# Side-chain preferences of a nanobody designed against a β-hydroxyacid dehydrogenase

The target was a 3-hydroxyisobutyrate dehydrogenase-like β-hydroxyacid dehydrogenase from Bacteroidota, possibly a single domain of the enzyme. Its binding site spanned several helices and adjoining loops, and the binder was a 112-residue nanobody (VHH).

Target sequence: MLENLGQGIVDFGEGAGANVVKIAGNFMIMASMEMMAEAYTLAEKSGVDRLKVAEFFGATLFNAPIFQNYGKLIASKQYEPVGFKSKLGLKDARLAFKLSQQTETPMPVVNTVHNRLLSAVAKGWGETDWVEGVGRGVCEDAGV

Starting nanobody: EVQLVESGGGLVQAGGSLRLSCVASGIKSNTFGMAWYRQPPGNERDWVATIKWGEADYADSVKGRFTVSRDNAKNTLYLQMNSLEPEDTATYYCWDQLYIIWGQGTLVTVSS

Folding the sequences together gives this model.
């Protein structure tokens, strides 16, 4: 199946190759959420409007749907309704780590997102959206 | 800009089948995940099925009876609903995970 993931059409075939792209894609989404949650929390703790920062970066450096849409939810702390559960995000982080080990591909960032979502599930947030699992976790760690 | 429009709902007898469609328009980039939710009368919106990176997943209450699929060329998400039960009566909504948008819904009524 051809899948258009942006400006062009890329065919990864079926089976193992397509599965690798799926794992990498989910990893990049989770890493992006963690990165944005930390950046916008830093802005808030520094007395800067986190919504304005998210809008600015979404219009400039990070002008792509994933940053614009997920950034808005993270910056606004509006996590409902649930679209993809935190416990499923944790499963995806584990898949990325497993593949990194099997292929000897060091992925230090996967440890961060894995532990973030593990913490969310441990706190009883497994049924919340993964944006909340990440965003709320970062905020609570920073006391906001 | 990006819009989702559901169709295919209606009245059906228990044991019957329906196929719902959700057409996406205004898309710049193909999404990586879409889902169906339903809101029974007087209740909260419940997850039904997701297709993400081409892989389908289902709520326990519909597993084996419903099939989700996507036609990337037509930007259309489908839900094939078989062996319908009165408890499946709800407004069915389409959701896109990249654009974080909802359709307006299509009503399914399953009569005894």
């Amino acid at each position: 199946m051809l899948e258009n993931l942006g400006q062009g059409i890329v065919d990864f075939g079926e089976g193992a190759g397509a599965n690798v792209v799926k794992i990498a894609g989910n990893f990049m989404i989770m890493a992006s959420m963690e990165m944005m949650a930390e950046a916008y929390t830093l802005a808030e703790k520094s007395g800067v409007d986190r919504l304005k920062v998210a809008e600015f970066f979404g219009a400039t450096l990070f002008n792509a749907p994933i940053f614009q849409n997920y950034g808005k939810l993270i910056a606004s702390k509006q996590y409902e309704p649930v679209g993809f559960k935190s416990k499923l995000g944790l499963k995806d982080a584990r898949l990325a780590f497993k593949l990194s080990q099997q292929t000897e591909t060091p992925m230090p960032v996967v440890n961060t997102v894995h532990n973030r979502l593990l913490s969310a599930v441990a706190k009883g947030w497994g049924e919340t959206d993964w944006v909340e699992g990440v965003g709320r976790g970062v905020c609570e760690d920073a006391g906001v | 800009e990006v819009q989702l429009v559901e169709s295919g709902g209606g009245l059906v007898q228990a044991g019957g089948s329906l196929r719902l469609s959700c057409v996406a328009s205004g898309i710049k980039s193909n999404t990586f995940g879409m889902a169906w939710y339903r809101q029974p009368p007087g209740n909260e919106r419940d997850w039904v099925a997701t297709i993400k990176w081409g892989e389908a997943d289902y709520a326990d209450s519909v597993k084996g009876r419903f099939t989700v699929s996507r036609d990337n060329a037509k930007n259309t998400l489908y839900l094939q609903m078989n062996s319908l039960e009165p408890e499946d009566t709800a407004t069915y909504y389409c959701w896109d995970q990249l654009y974080i948008i909802w359709g307006q819904g299509t009503l399914v009524t399953v009569s005894s």

Numbering is sequential along each chain and follows no antibody scheme. Initially, the nanobody's CDR1 loop touched target Ile29, while CDR2 met target Lys22, Gly25, Asn26, Phe84 and Asp92. CDR3 lay along the target's helical stretch from Pro65 to Leu73, and framework residues met the target's Pro81–Gly83 loop.

Every effect on binding described here came from a computational assessment of modelled structures, and none was measured. Each variant was made from and compared with the working design, the best obtained up to that point.

## 1. F32I

Phe32 in CDR1 rested against target Ile29. With isoleucine in its place, predicted affinity was essentially unchanged, and the edit was not kept. Ile32 touched the same residue, suggesting that this hydrophobic contact did not require an aromatic ring.

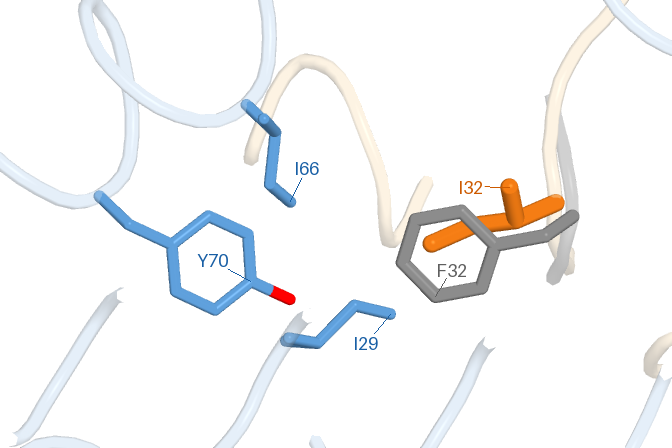
F32I is shown with the old side chain in gray, the new one in orange, and target Ile29, Ile66 and Tyr70 in blue. Dashes in these pictures mark polar contacts in a single prediction; the description keeps to bonds found in a majority of the models.

## 2. K52N

Lys52 in CDR2 hydrogen-bonded to target Asn26, touched target Phe84 and formed a salt bridge with target Asp92. The asparagine variant was predicted to bind more tightly and became the working design. The pose shifted, bringing Asn52 against target Lys22 and binder Phe32 against target Lys22 and Gly25, although binder Trp53 lost contacts. The shorter, neutral side chain may have allowed a fit worth more than the salt bridge.

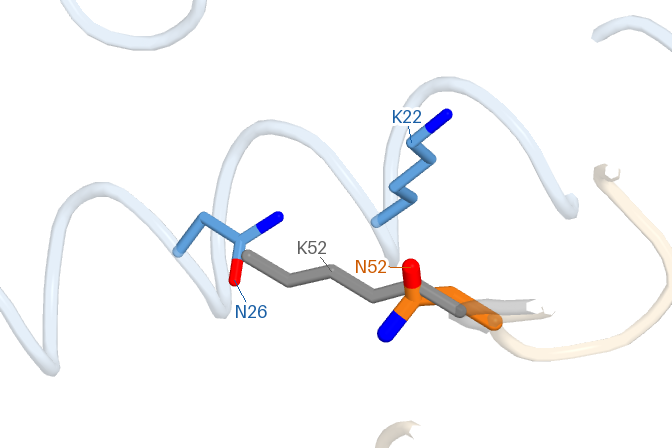
K52N is shown near target Lys22 and Asn26, with the old binder laid onto the new pose.

## 3. T31F

Thr31 in CDR1 had no steady target contact. Phenylalanine here was expected to reduce affinity and was set aside. The ring reached target Ile9, but binder Phe32 and Asp57 both lost hold of target Lys22, which in this pose probably outweighed the added packing.

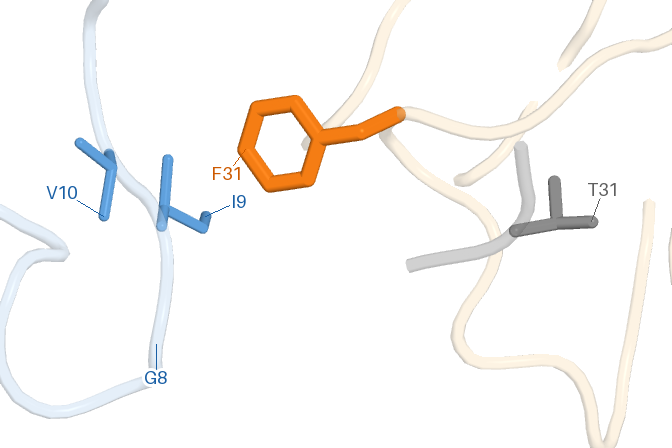
T31F is shown near target Gly8, Ile9 and Val10, with the old binder laid onto the new pose.

## 4. S29A

Ser29 in CDR1 only grazed target Gln7 and Gly8. Predicted affinity was lower with alanine, so serine stayed. Ala29 brushed target Asn4 and Gly6 in a shifted pose that cost binder Phe32 and Glu55 some packing, so the effect was probably indirect.

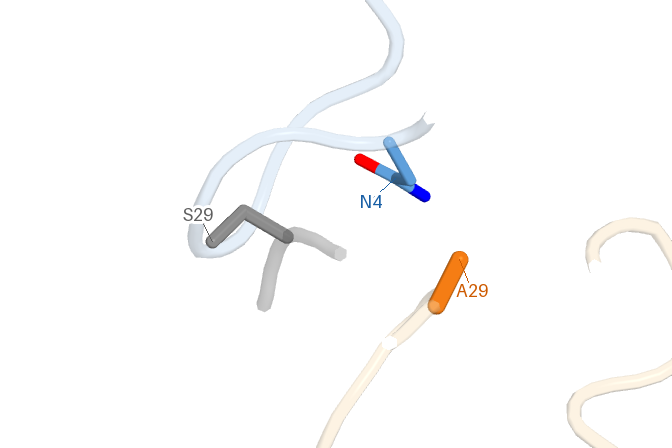
S29A is shown near target Asn4, with the old binder laid onto the new pose.

## 5. D57Q

Asp57 in CDR2 formed a salt bridge with target Lys22. The glutamine variant was expected to be a weaker binder and was dropped. Gln57 scarcely reached the lysine, which paired with binder Glu55 instead. That exchange apparently failed to offset the lost charge and reduced packing nearby.

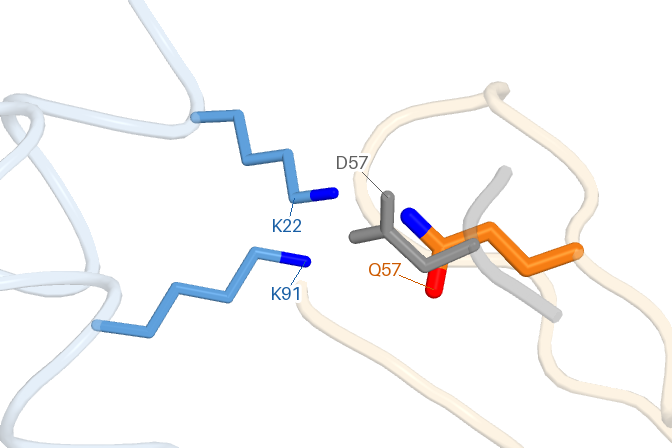
D57Q is shown with target Lys22 and Lys91.

## 6. E55D and Y99H

Glu55 in CDR2 lay against target Ala18, Asn19 and Lys22, and Tyr99 in CDR3 against target Pro65. With aspartate and histidine, respectively, the nanobody was predicted to bind worse, and neither edit was kept. Asp55 replaced binder Asp57 as the salt-bridge partner of target Lys22, His99 made only glancing contact, and binder Leu98 lost its backbone hydrogen bond to target Asn69. Either edit could have been responsible.

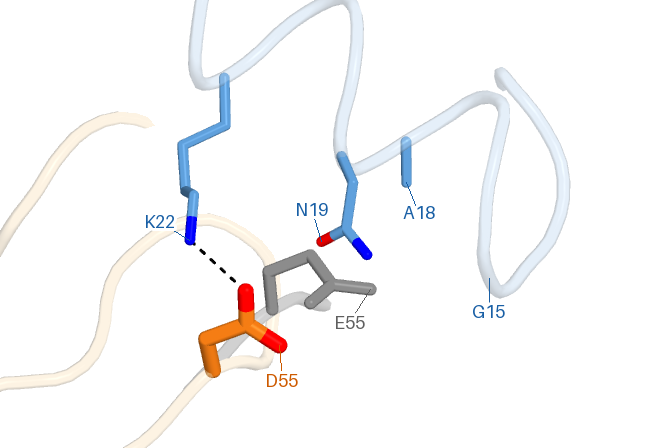
E55D is shown with target Gly15, Ala18, Asn19 and Lys22.

## 7. N30Q

Asn30 in CDR1 touched target Ile9. Lengthening it to glutamine left predicted affinity about the same, and the working design stood. Gln30 also reached target Val10 and hydrogen-bonded to its backbone, a bond that perhaps merely replaced one with water.

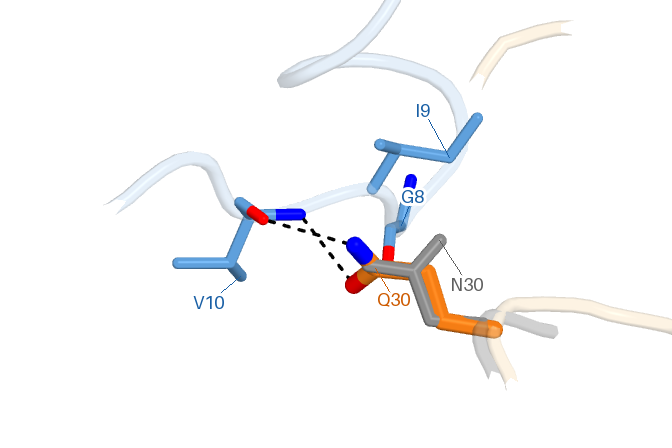
N30Q is shown with target Gly8, Ile9 and Val10.

## 8. L98F and Y99V

In CDR3, Leu98 sat against target Pro65 and Ile66, its backbone hydrogen-bonded to target Asn69, while Tyr99 touched the same proline. The phenylalanine and valine pair was predicted to bind far more weakly and was rejected. Phe98 retained the packing, but the backbone bond passed to Val99, which no longer lay on the proline. The altered shapes may have seated the loop less favorably.

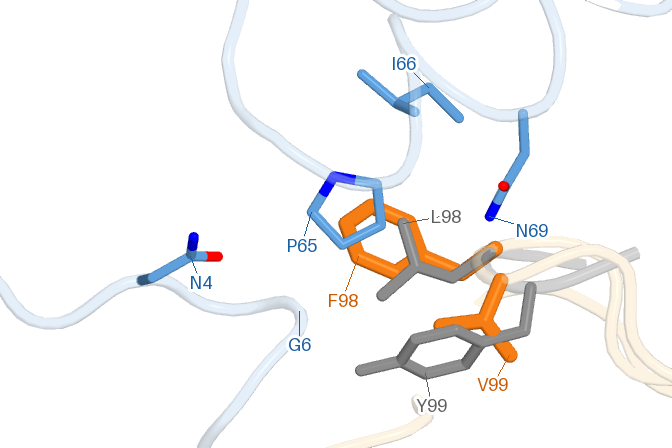
L98F and Y99V are shown with target Pro65, Ile66 and Asn69.

## 9. F32L and E55D

Binder Phe32 contacted target Lys22, Gly25 and Ile29, and binder Glu55 contacted target Ala18, Asn19 and Lys22. Shrinking them to leucine and aspartate was expected to reduce affinity, so both edits were discarded. Leu32 retained only target Ile29, and Asp55 only target Lys22, now with a salt bridge. Reduced coverage of this helical surface was a plausible cause.

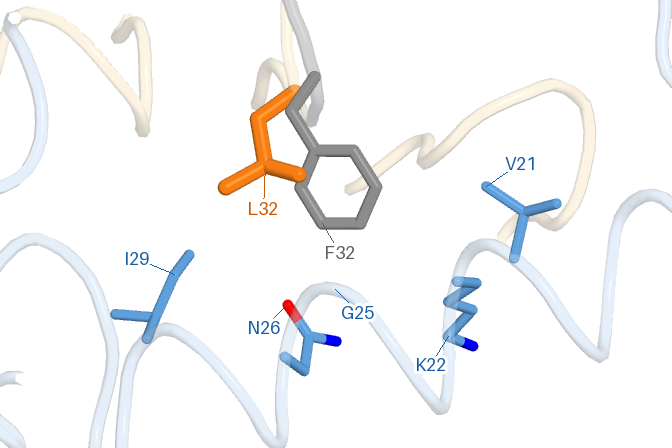
F32L is shown with target Lys22, Gly25 and Ile29.

## 10. F32L and Q97E

Leucine again replaced Phe32 over target Lys22, Gly25 and Ile29. Glutamate replaced CDR3 Gln97, which hydrogen-bonded to target Asn26, touched target Ile29 and bonded through its backbone to target Tyr70. Predicted affinity was lower, and the variant was not retained. Leu32 touched only target Ile29, and Glu97 kept only the backbone bond. A carboxylate cannot donate hydrogen bonds as an amide does, which may have contributed.

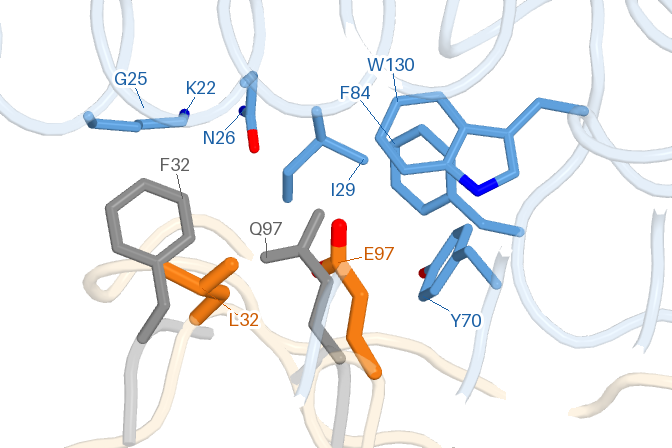
Q97E and F32L are shown with target Asn26, Ile29 and Tyr70.

## 11. L98Y and I100L

Binder Leu98 engaged target Pro65, Ile66 and Asn69, while Ile100 in CDR3 lay against target Asn69, Tyr70 and Leu73. With tyrosine and leucine, the variant was expected to be a weaker binder and was dropped. Both new residues preserved the packing, but the backbone bond to target Asn69 moved from binder position 98 to 99. As in variant 8, a ring at 98 may have disturbed the loop.

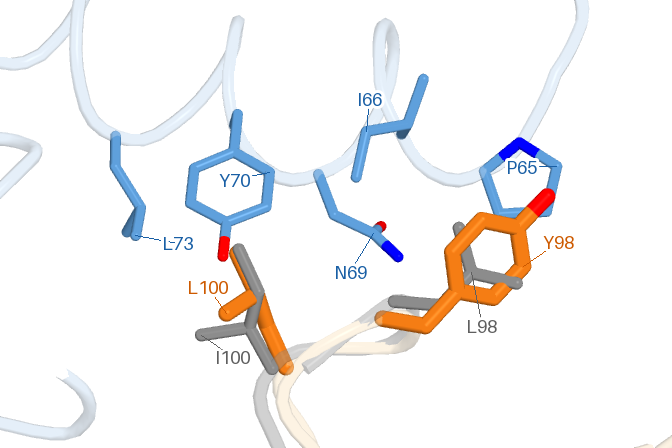
L98Y and I100L are shown with target Pro65, Ile66, Asn69, Tyr70 and Leu73.

## 12. G33V and I100L

Gly33 in CDR1 made no steady contact, whereas binder Ile100 touched target Asn69, Tyr70 and Leu73. Valine and leucine together were expected to enhance affinity, and both entered the working design. In a shifted pose, Val33 met target Gly83 and Phe84, Leu100 kept target Asn69 and Leu73, and framework Tyr37 engaged target Pro81 and Val82. Valine plausibly filled space beside the target loop, although neither edit was tested alone.

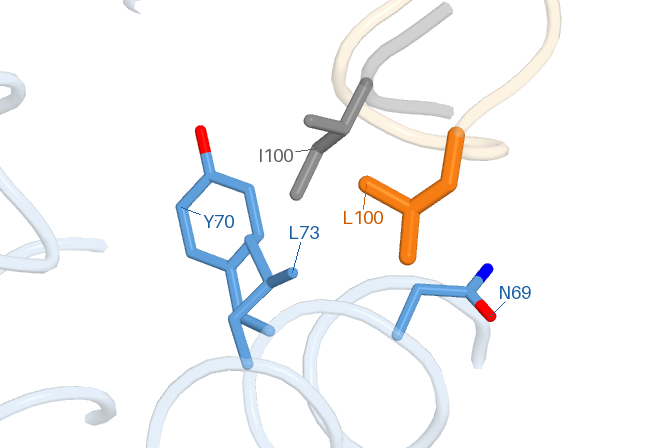
I100L is shown with target Asn69, Tyr70 and Leu73.

## 13. L98V and L100Y

Binder Leu98 still engaged target Pro65, Ile66 and Asn69, and Leu100 touched target Asn69 and Leu73. Changing them to valine and tyrosine gave a much lower predicted affinity, so both leucines stayed. The pose moved, and Tyr100 hydrogen-bonded to target Asp129, but Val98 lost the backbone bond and hardly reached the helix. Valine may have been too short, tyrosine too bulky, or both.

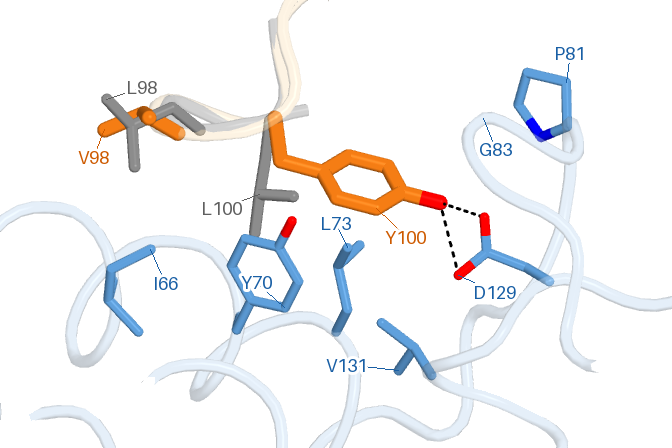
L100Y and L98V are shown near target Ile66, Tyr70, Leu73 and Asp129, with the old binder laid onto the new pose.

## 14. F32Y and W53N

Binder Phe32 now sat among target Ile29, Ile66, Tyr70 and Trp130. Trp53 in CDR2 covered target Val21 and Lys22 and hydrogen-bonded to target Asn26. With tyrosine and asparagine, the variant was predicted to bind far worse and was rejected. Its pose was too uncertain for contacts to explain the result, though burying a hydroxyl or removing a large ring could each have been costly.

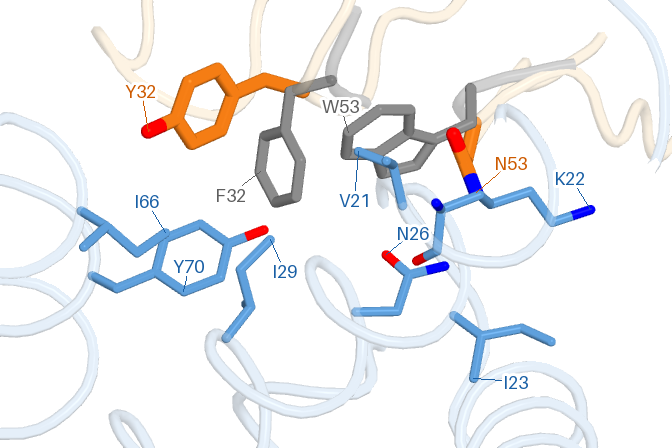
F32Y and W53N are shown near target Val21, Lys22, Asn26 and Ile29, with the variant laid onto the earlier pose.

## 15. T31F and G54D

Neither Thr31 in CDR1 nor Gly54 in CDR2 touched the target consistently. With phenylalanine and aspartate, predicted affinity was higher, and this variant became the working design. Phe31 rested on target Leu5, and Asp54 formed a salt bridge with target Lys22. Because T31F alone had been unfavorable in variant 3, the gain may have come from the aspartate, or from the newer pose offering the ring a better partner.

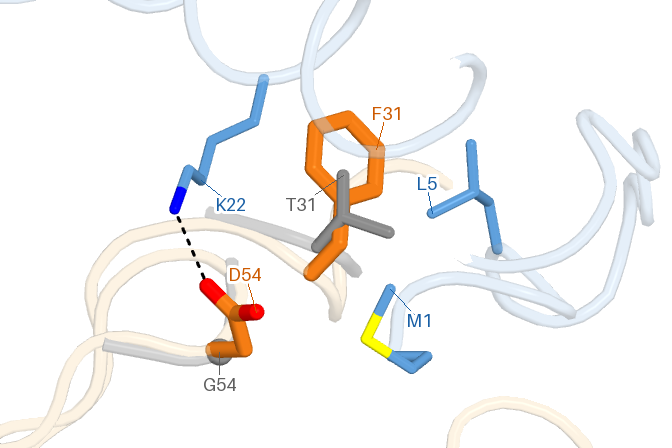
G54D and T31F are shown with target Met1, Leu5 and Lys22.

## 16. F32I and M34R

In CDR1, Phe32 contacted target Ile29, Tyr70 and Trp130, while Met34 had no steady partner. The isoleucine and arginine variant was predicted to bind about as well and was not adopted. Ile32 kept only target Ile29, and Arg34 made no lasting contact. Gains elsewhere, including binder Val33 against target Trp130, may have compensated for the missing ring.

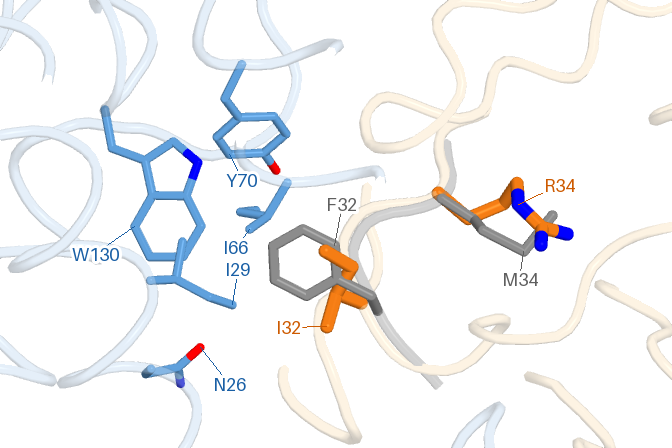
F32I and M34R are shown with target Ile29, Tyr70 and Trp130.

## 17. N30L

Binder Asn30 now hydrogen-bonded to the backbone of target Gly6. Leucine was expected to make little difference to affinity, and asparagine remained. Leu30 found no stable contact, suggesting that the bond had contributed little.

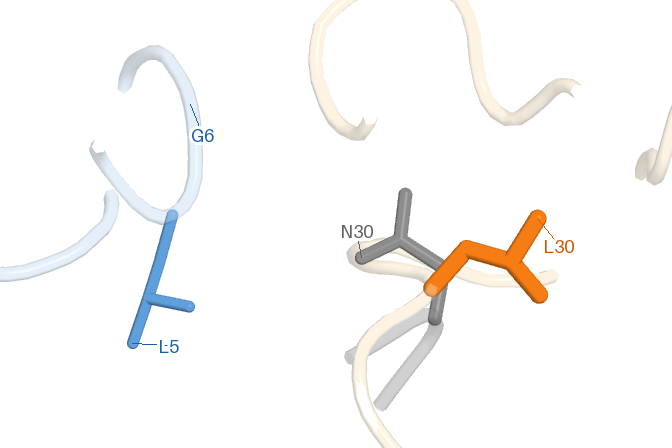
N30L is shown with target Leu5 and Gly6.

## 18. D54R and L100F

Binder Asp54 paired with target Lys22, and Leu100 lay against target Asn69 and Leu73. With arginine and phenylalanine, the variant was expected to be a much weaker binder and was discarded. Arg54 had no steady contact, Phe100 met target Tyr70 and Leu73, and in the shifted pose binder Phe32 left target Tyr70 and Trp130. Repulsion from the lysine and crowding by the new ring were both possible causes.

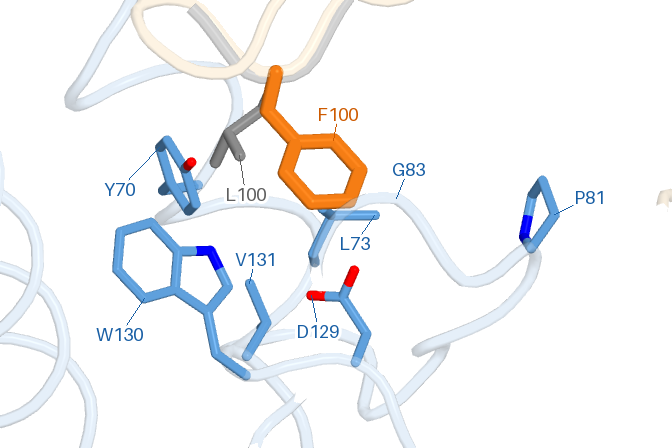
L100F is shown near target Tyr70, Leu73 and Trp130, with the old binder laid onto the new pose.

## The resulting design and the target's preferences

Variant 15 was the best overall, carrying T31F, G33V, K52N, G54D and I100L. It was predicted to bind far more tightly than the starting nanobody, and its interface was modelled with confidence.

Final nanobody: EVQLVESGGGLVQAGGSLRLSCVASGIKSNFFVMAWYRQPPGNERDWVATINWDEADYADSVKGRFTVSRDNAKNTLYLQMNSLEPEDTATYYCWDQLYLIWGQGTLVTVSS

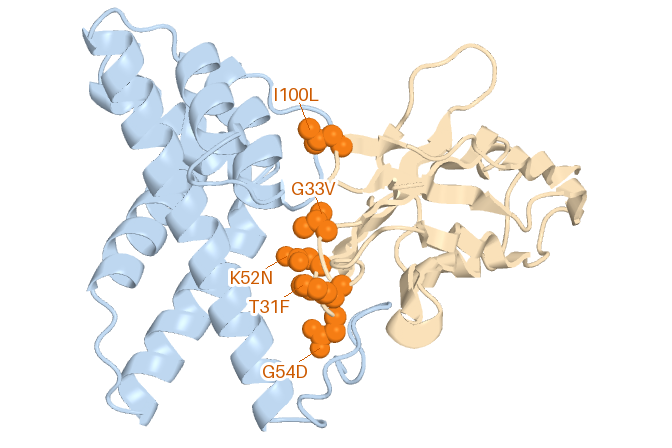
The final complex is shown with the target in pale blue, the binder in pale orange, and side chains that differ from the start as orange spheres.

In CDR1, the predictions favored hydrophobic side chains: Phe31 against target Leu5, phenylalanine or isoleucine at 32 against target Ile29, and Val33 against target Gly83 and Phe84. Binder Tyr37, Thr50, Trp95 and Trp102 also held the target's Pro81–Phe84 loop but were never varied. Binder position 30 tolerated change, whereas alanine at 29 was unfavorable.

In CDR2, they favored a short, neutral Asn52, a broad Trp53 over target Val21 and Lys22, and acidic residues facing lysines. Binder Asp54, Glu55 and Asp57 paired with target Lys22, Lys91 and Lys85, respectively. In CDR3, the preferred combination was Gln97, hydrogen-bonded to target Tyr70 and Asp129, with Leu98, Tyr99 and Leu100 along the target's Pro65–Leu73 stretch.

The predictions argued against removing or reversing negative charge in CDR2, making positions 32 and 53 more polar together, replacing Leu98 with valine or an aromatic residue, and placing a ring at 100. Most of these cautions came from paired edits and so applied most firmly to those combinations. Overall, the models favored side chains that fitted without displacing their neighbors, since a new contact alone often brought no predicted gain.